# Refining a minibinder against a PASTA domain-containing protein

The target, a PASTA domain-containing protein from Pseudonocardiaceae (possibly one domain of it): MKTPELVLVPALVGLPAAQAHEVAMAARVVAVDPDPDTPPTVEGTVTAQQPGPGTRVPAGEAVTIWVEPDSGGGGGGGGGNMPRVEPDKPLDGAGAN

The starting design, a helical minibinder of 82 residues: MDSNEALIKFFKRQAKEFKKMVKNFKKNGEDEDTKEVIEVMIDLLIEFVEELLDSPDVSEEQREELEDILEEAEELKKKLEK

Folding the sequences together gives this model.
Amino acid sequence: MKTPELVLVPALVGLPAAQAHEVAMAARVVAVDPDPDTPPTVEGTVTAQQPGPGTRVPAGEAVTIWVEPDSGGGGGGGGGNMPRVEPDKPLDGAGAN
Amino acid sequence: MDSNEALIKFFKRQAKEFKKMVKNFKKNGEDEDTKEVIEVMIDLLIEFVEELLDSPDVSEEQREELEDILEEAEELKKKLEK
């Protein structure tokens, strides 16, 4: 006999990781990293989730999220024409090289 | 499983995940933005635990479990603030 309190897994993909954790808590599910030894990531954007949104699960069920870190410049910095380094404001360079 | 047991399971799992977050925060980068994110999450957990503690439905055993979770969450906040 089961009388579980079922909740709907929310849509987390596309959210910042911090918001995904907050949304999951409000829905009574726990966002977790796929590797149990890895702490949950709070920076980056959720790129996948399991189970998917709209799945009914018991309250407290873990929802695995995959997060792509966006620190370190995943978007638009590399591969340009020529890197610009110190265009006209050198650090501490007044008198030495 | 009754609804209190499901919520207590949720709280326990969530506290375990936050414990990992705080451990990683102290080990790796103590970034201020990350600190605030983790702090907000722990505060939400505390609010949820306290809300259930106010329920007349909780058994004595469930109350002890909830109080343990609350104590752990408050300890995590203290570690985070250091």
């Amino acid at each position: 006999m089961k009388t579980p309190e079922l909740v709907l897994v929310p849509a987390l993909v596309g959210l910042p990781a911090a918001q995904a954790h907050e949304v999951a808590m409000a829905a009574r599910v726990v966002a977790v990293d796929p590797d149990p030894d890895t702490p949950p990531t709070v920076e980056g954007t959720v790129t996948a989730q399991q189970p998917g949104p709209g799945t009914r699960v018991p309250a407290g069920e873990a929802v695995t999220i995959w997060v792509e870190p966006d620190s370190g410049g995943g978007g638009g910095g590399g591969g340009g024409n020529m890197p610009r380094v110190e265009p006209d404001k050198p650090l501490d360079g007044a008198g030495a090289n | 499983m009754d609804s209190n047991e499901a919520l207590i399971k949720f709280f326990k799992r969530q506290a375990k995940e936050f414990k990992k977050m705080v451990k990683n925060f102290k080990k790796n980068g103590e970034d201020e933005d990350t600190k605030e994110v983790i702090e907000v999450m722990i505060d939400l957990l505390i609010e949820f635990v306290e809300e259930l503690l106010d329920s007349p439905d909780v058994s004595e055993e469930q109350r002890e479990e909830l109080e343990d979770i609350l104590e752990e969450a408050e300890e995590l906040k203290k570690k985070l603030e250091k």

The binder's first two helices face a target site formed by a helix (Ala18, His21, Glu22, Met25), strands (Val30, Val32) and loops (Arg28, Val29, Pro39, Pro40, Val42, Glu43, Gly60). Each variant adds binder substitutions to the incumbent, the best design so far. All structures and binding effects are computed estimates that would need experimental confirmation.

## 1. A6V+L7I+L45I

Binder Ala6 and Leu7, in helix 1, graze target Ala59 and Arg28, respectively, while Leu45 in helix 2 grazes target Met25. When introduced, these substitutions are predicted to impair binding, and the starting design stays. No reliable complex emerges. All three new side chains are β-branched, which may strain the helices.

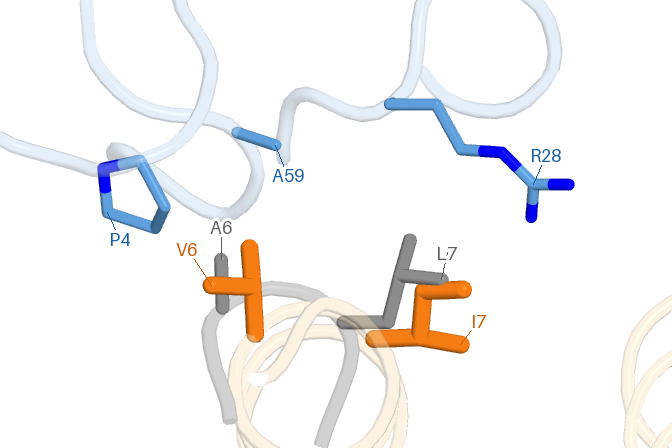
A6V and L7I near target Arg28 and Ala59, with old side chains gray, new ones orange and target residues blue. Dashes in these pictures mark polar contacts in a single prediction; the description keeps to bonds found in a majority of the models.

## 2. K9R+V37P

Binder Lys9 has no lasting target contact, while Val37 in helix 2 rests against target Ala18 and Val42. Benchmarked against the incumbent, this variant ranks higher for predicted binding and replaces it. Arg9 stays free and Pro37 only skims Ala18. Binder Thr34 now reaches target Glu43, but binder Asp33 also nears that like charge, so the contacts offer no clear explanation.

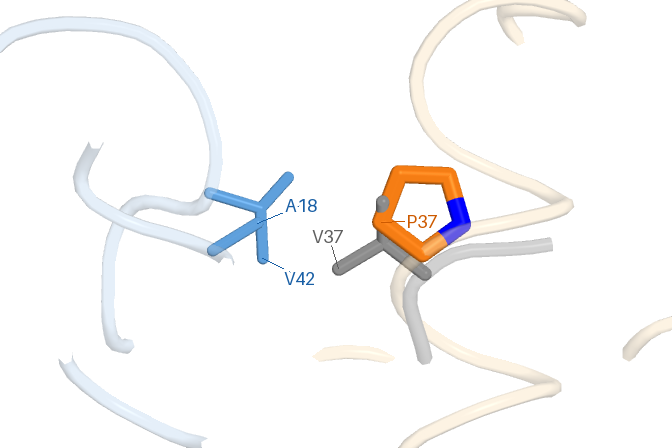
V37P beside target Ala18 and Val42.

## 3. F10V+E17W+T34L

Binder Phe10 nestles among target Met25, Arg28, Val29, Val30 and Gly60. Glu17 meets target Val32 and Pro40, and Thr34 meets Val42 and Glu43. Adding these substitutions should make binding much weaker, so they are dropped. The binder has no dependable placement. Valine probably cannot fill the ring's space, though the other changes may contribute.

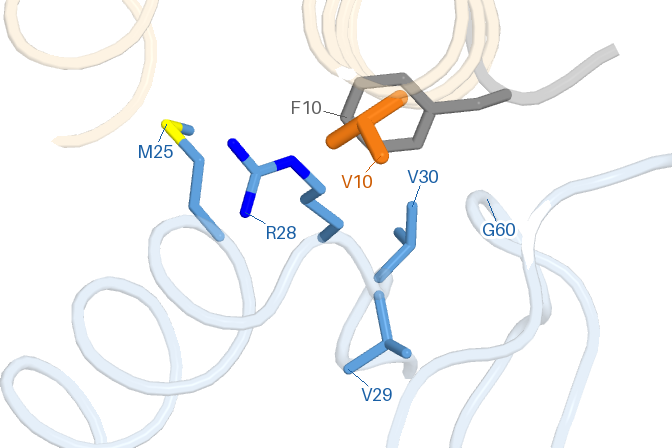
F10V among target Met25, Arg28, Val29, Val30 and Gly60.

## 4. A6F+R13F

Binder Ala6 brushes target Ala59, while Arg13 lies against target Val30 and hydrogen-bonds to the Gly60 backbone. The pair is predicted to impair binding severely and is discarded. The modelled arrangement becomes uncertain, perhaps because rigid rings crowd this face of helix 1.

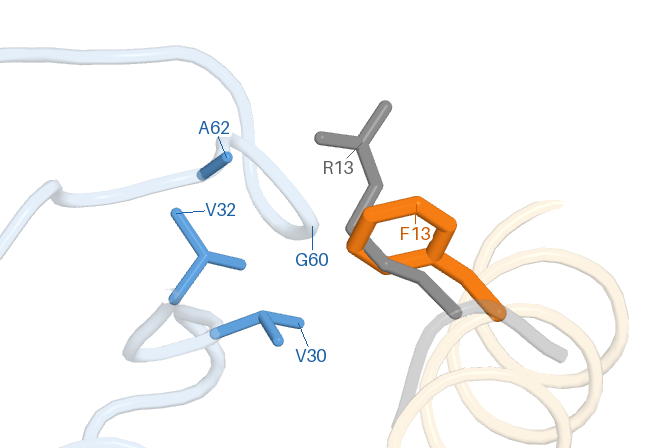
R13F near target Val30, Gly60 and Ala62.

## 5. M41L

Binder Met41, in helix 2, touches target His21, Met25 and Val42. Against the incumbent, the variant ranks higher for predicted binding and takes over. Leu41 sits against His21 and Glu22 on the target helix. Leucine is less flexible than methionine, so it may fit here while giving up less freedom on binding.

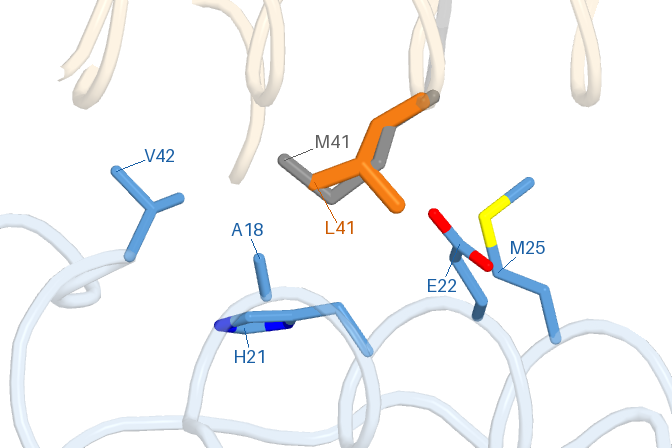
M41L near target His21, Glu22, Met25 and Val42.

## 6. F10Y+K20L+F48V

Binder Phe10 occupies the patch around target Met25 and Val30, and Phe48 also touches Met25. Lys20 lies along target Pro39 and Pro40, hydrogen-bonding to the Pro36 backbone. These changes should weaken binding and are not kept. Tyr10 gains a hydrogen bond to the Met25 backbone, but Leu20 hardly reaches Pro39 and Val48 loses contact. The lost packing may outweigh the new bond.

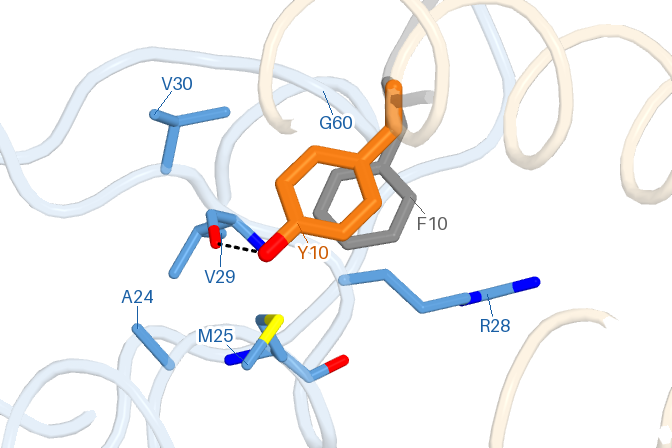
F10Y among target Met25, Arg28, Val29, Val30 and Gly60.

## 7. Q14M+F18S+K20E

Binder Gln14 and Phe18 both touch target Met25, Gln14 also meets Val30, and Lys20 engages the target's Pro36–Pro40 loop. Together, the substitutions greatly impair predicted binding, leaving the incumbent in place. No trustworthy complex is obtained. Serine may leave a hydrophobic gap, and glutamate may suit the acidic target poorly.

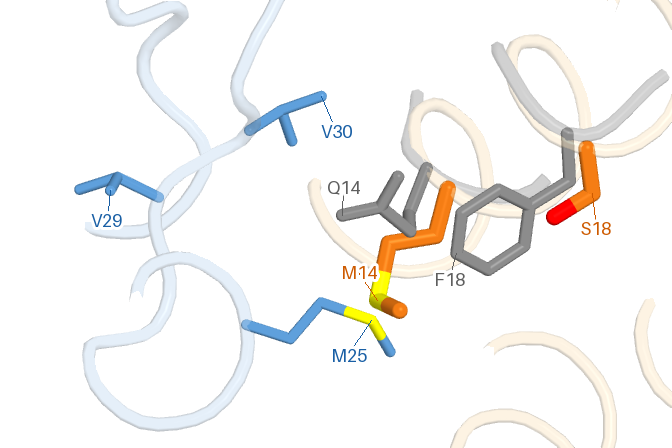
Q14M and F18S laid onto the earlier design's pose, near target Met25, Val29 and Val30.

## 8. E17A+L44M+K79E

Binder Glu17 contacts target Val32 and Pro40, Leu44 contacts target Met25, and Lys79 in helix 3 has no regular partner. The variant ranks below the incumbent for predicted binding and is set aside. Met44 adds target Glu22 and Glu79 stays free, but Ala17 scarcely reaches Pro40. That shortened side chain is a plausible cause.

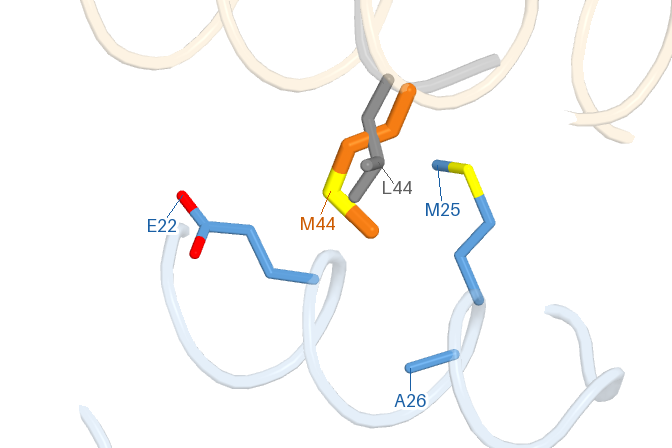
L44M beside target Glu22, Met25 and Ala26.

## 9. E17M

Binder Glu17 extends from helix 1 to target Val32 and Pro40. Adding E17M should make binding weaker, so glutamate stays. Met17 keeps both contacts, but binder Lys20 loses target Pro39. Length alone seems insufficient, and the carboxylate may help position neighboring side chains.

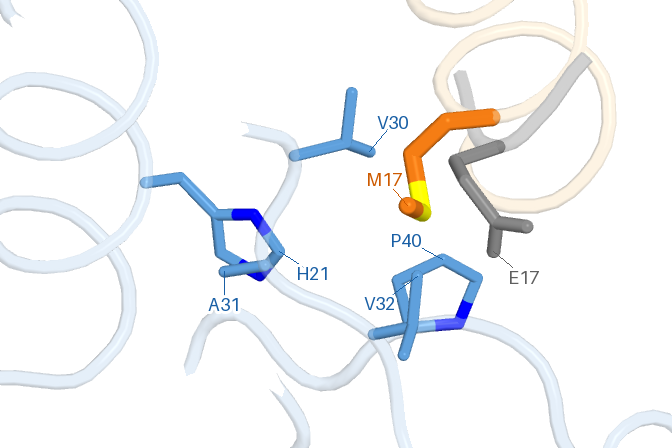
E17M near target Val32 and Pro40.

## 10. R9A+R13H+L45Y

In the incumbent, binder Arg9 skims target Ala59, Arg13 lies against Val30 and Ala62, and Leu45 skims Met25. This trio is predicted to impair binding sharply and is rejected. Its position on the target is unresolved. A ring at position 13 is again a suspect, though never tested alone.

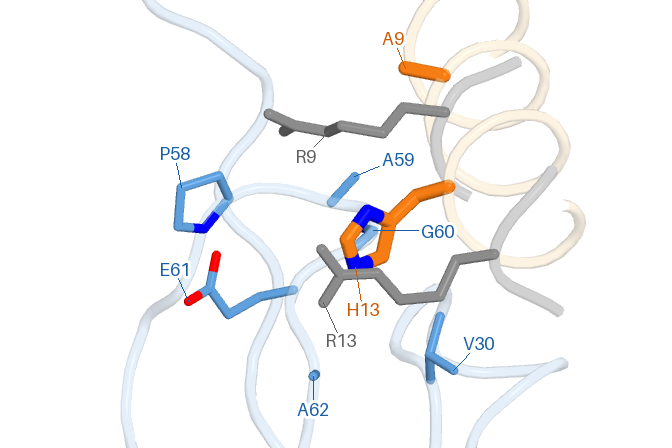
R13H and R9A near target Val30, Ala59 and Ala62.

## 11. D2P+N24D+F48M

Binder Asp2, in the N-terminal loop, has no stable contact, while Asn24 touches target Pro39 and Phe48 touches Met25. In the computed comparison, this variant ranks higher for binding and becomes the incumbent. Pro2 gains target Ala59, Asp24 retains Pro39, and Met48 spans Met25 and Arg28. Added packing at either position 2 or 48 could be responsible.

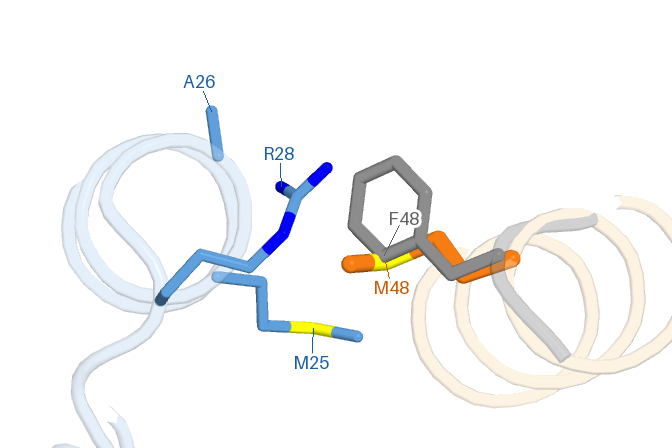
F48M beside target Met25 and Arg28.

## 12. R13M

Binder Arg13 leans on target Val30 and hydrogen-bonds to the Gly60 backbone. With R13M, binding should be about the same, and arginine is retained. Met13 only brushes those residues, so the hydrogen bond appears dispensable, at least when a flexible chain takes its place.

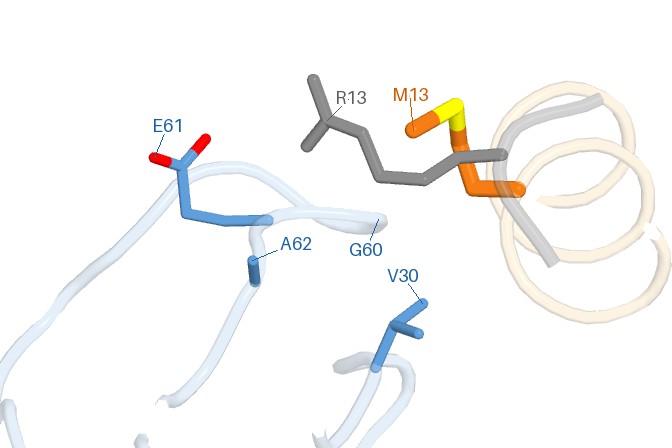
R13M near target Val30 and Gly60.

## 13. A6L+K20M+V40K

Binder Ala6 and Val40 lightly touch target Ala59 and Glu22, respectively, while Lys20 bonds to the Pro36 backbone and meets Pro39. These substitutions have little predicted effect on binding and are not adopted. Leu6 reaches target Glu5, Met20 keeps Pro39 without the hydrogen bond, and Lys40 finds no partner. Gains and losses may cancel.

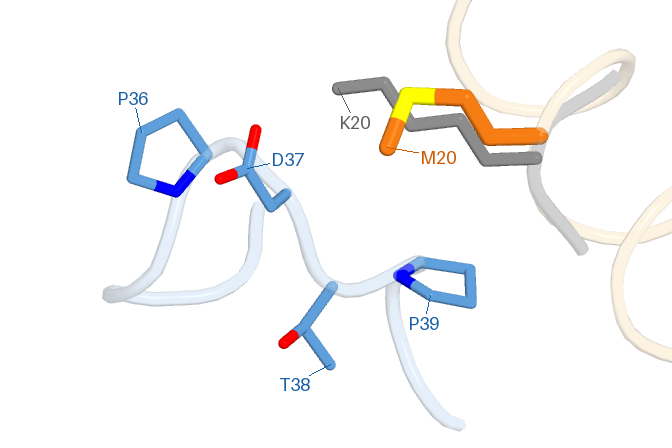
K20M along target Pro36 to Pro39.

## 14. V40K

Binder Val40, in helix 2, just reaches target Glu22. The variant ranks about equally with the incumbent for predicted binding and does not replace it. Lys40 forms a salt bridge with Glu22, and binder Ser3 hydrogen-bonds to target Glu5. Such polar pairs may only repay the cost of shedding water.

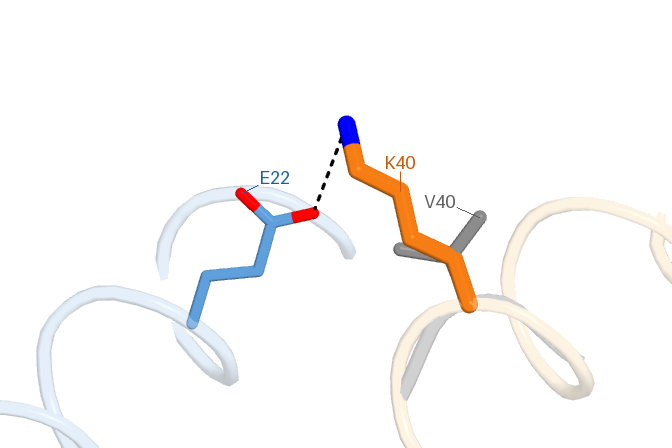
V40K beside target Glu22.

## 15. L44M

Binder Leu44 rests on target Met25. Adding L44M should make binding no different, so leucine stays. Met44 spreads across target Glu22, Met25 and Ala26, but its greater flexibility may offset that reach.

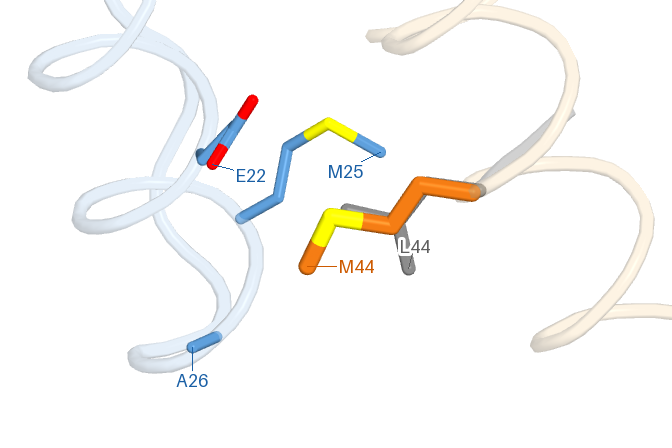
L44M against target Glu22, Met25 and Ala26.

## 16. M1S+K20M+V40K

Binder Met1 and Val40 graze target Glu5 and Glu22, respectively, and Lys20 contacts Pro36 and Pro39. When introduced together, these substitutions improve predicted binding and are carried forward. Ser1 and Lys40 still only graze their neighbors, while Met20 keeps Pro39. The contacts do not explain the gain. Variant 13 had A6L in place of M1S, so that comparison isolates neither.

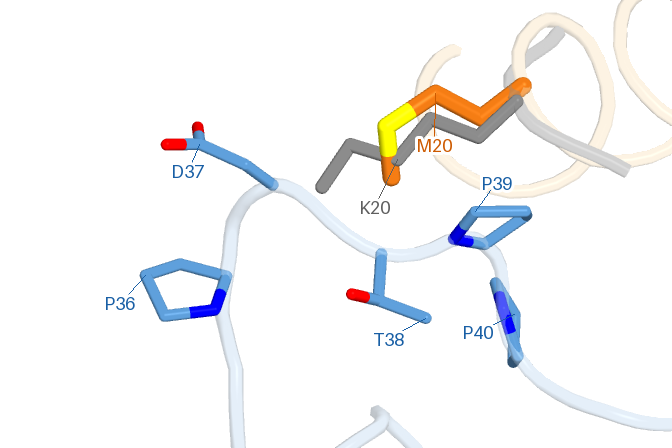
K20M along target Pro36 to Pro40.

## 17. S3N+D31Y+M48V

Binder Ser3 hydrogen-bonds to target Glu5, Asp31 sits near the like-charged Glu43, and Met48 covers Met25 and Arg28. The variant ranks far lower for predicted binding and is discarded. Asn3 loses the bond, Tyr31 skims Glu43, Val48 only skims Arg28, and binder Pro2 leaves target Ala59. As in variant 6, valine may be too short at position 48, although the loosened N-terminus could also matter.

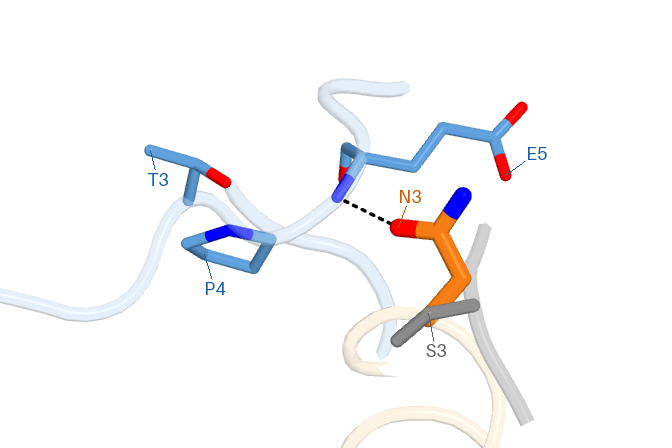
S3N near target Thr3, Pro4 and Glu5.

## 18. Q14S+D31K+T34V

Binder Gln14 touches target Met25 and Val30, Asp31 is near Glu43, and Thr34 meets Val42 and Glu43. These changes should leave binding much as it is, and the incumbent stands. Ser14 only brushes Val30, Lys31 finds no partner, and Val34 keeps threonine's contacts. Charge relief and new contacts, from binder Met20 to target Pro40 and binder Pro37 to target Ala18, may balance the loss.

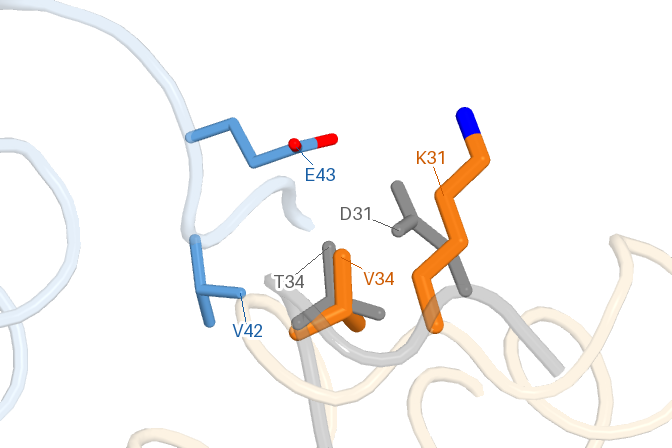
T34V and D31K near target Val42 and Glu43.

## 19. A6L+Q14S+L44M

Binder Ala6 now meets target Glu5, Gln14 meets Met25 and Val30, and Leu44 meets Glu22 and Met25. The combination has essentially no predicted effect on binding and is not kept. Leu6 and Met44 preserve their contacts while Ser14 retreats. Binder Glu17, Met20 and Pro37 gain target Val30, Pro40 and Ala18, respectively, perhaps compensating.

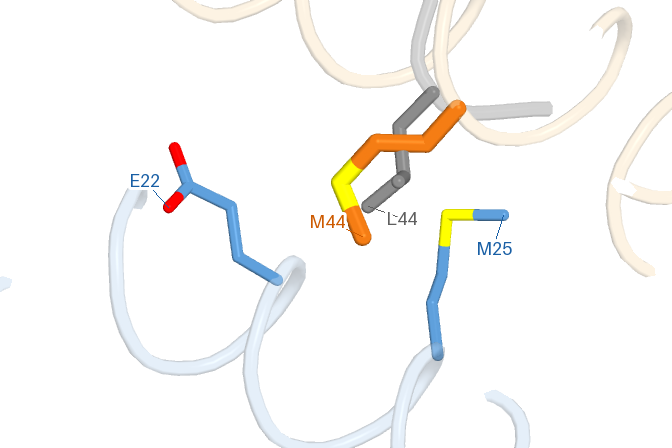
L44M beside target Glu22 and Met25.

## The final design

The best design overall is variant 16: SPSNEALIRFFKRQAKEFKMMVKDFKKNGEDEDTKEPIEKLIDLLIEMVEELLDSPDVSEEQREELEDILEEAEELKKKLEK

It carries M1S+D2P+K9R+K20M+N24D+V37P+V40K+M41L+F48M. Its interface is confidently modelled, and its predicted binding ranks far above the starting design's.

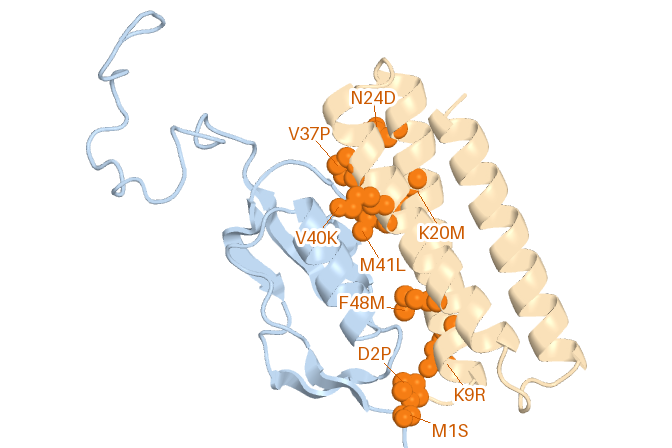
The final complex, with the target pale blue, the binder pale orange and side chains that differ from the start as orange spheres.

## What this target wants

The predictions favor hydrophobic coverage of target Met25 and its surroundings. Binder Phe10 fills the patch reaching Val30 and Gly60, supported by Phe18, leucine or methionine at 44, and a long side chain such as methionine at 48. Leucine is preferred to methionine at 41, against target His21 and Glu22.

Toward target Val32 and the Pro39–Val42 loop, the favored design uses binder Glu17, Met20, Met21 and Pro37, though only the glutamate is supported by a single substitution. Binder position 13 accepts flexible arginine or methionine, and 14 appears to tolerate serine.

The predictions argue against replacing binder Glu17 and, less directly, against shrinking Phe10 or Phe18, placing a ring at 13 or using valine at 48, since those last changes came only in combinations. An added salt bridge or hydrogen bond is not by itself a reason to expect tighter binding.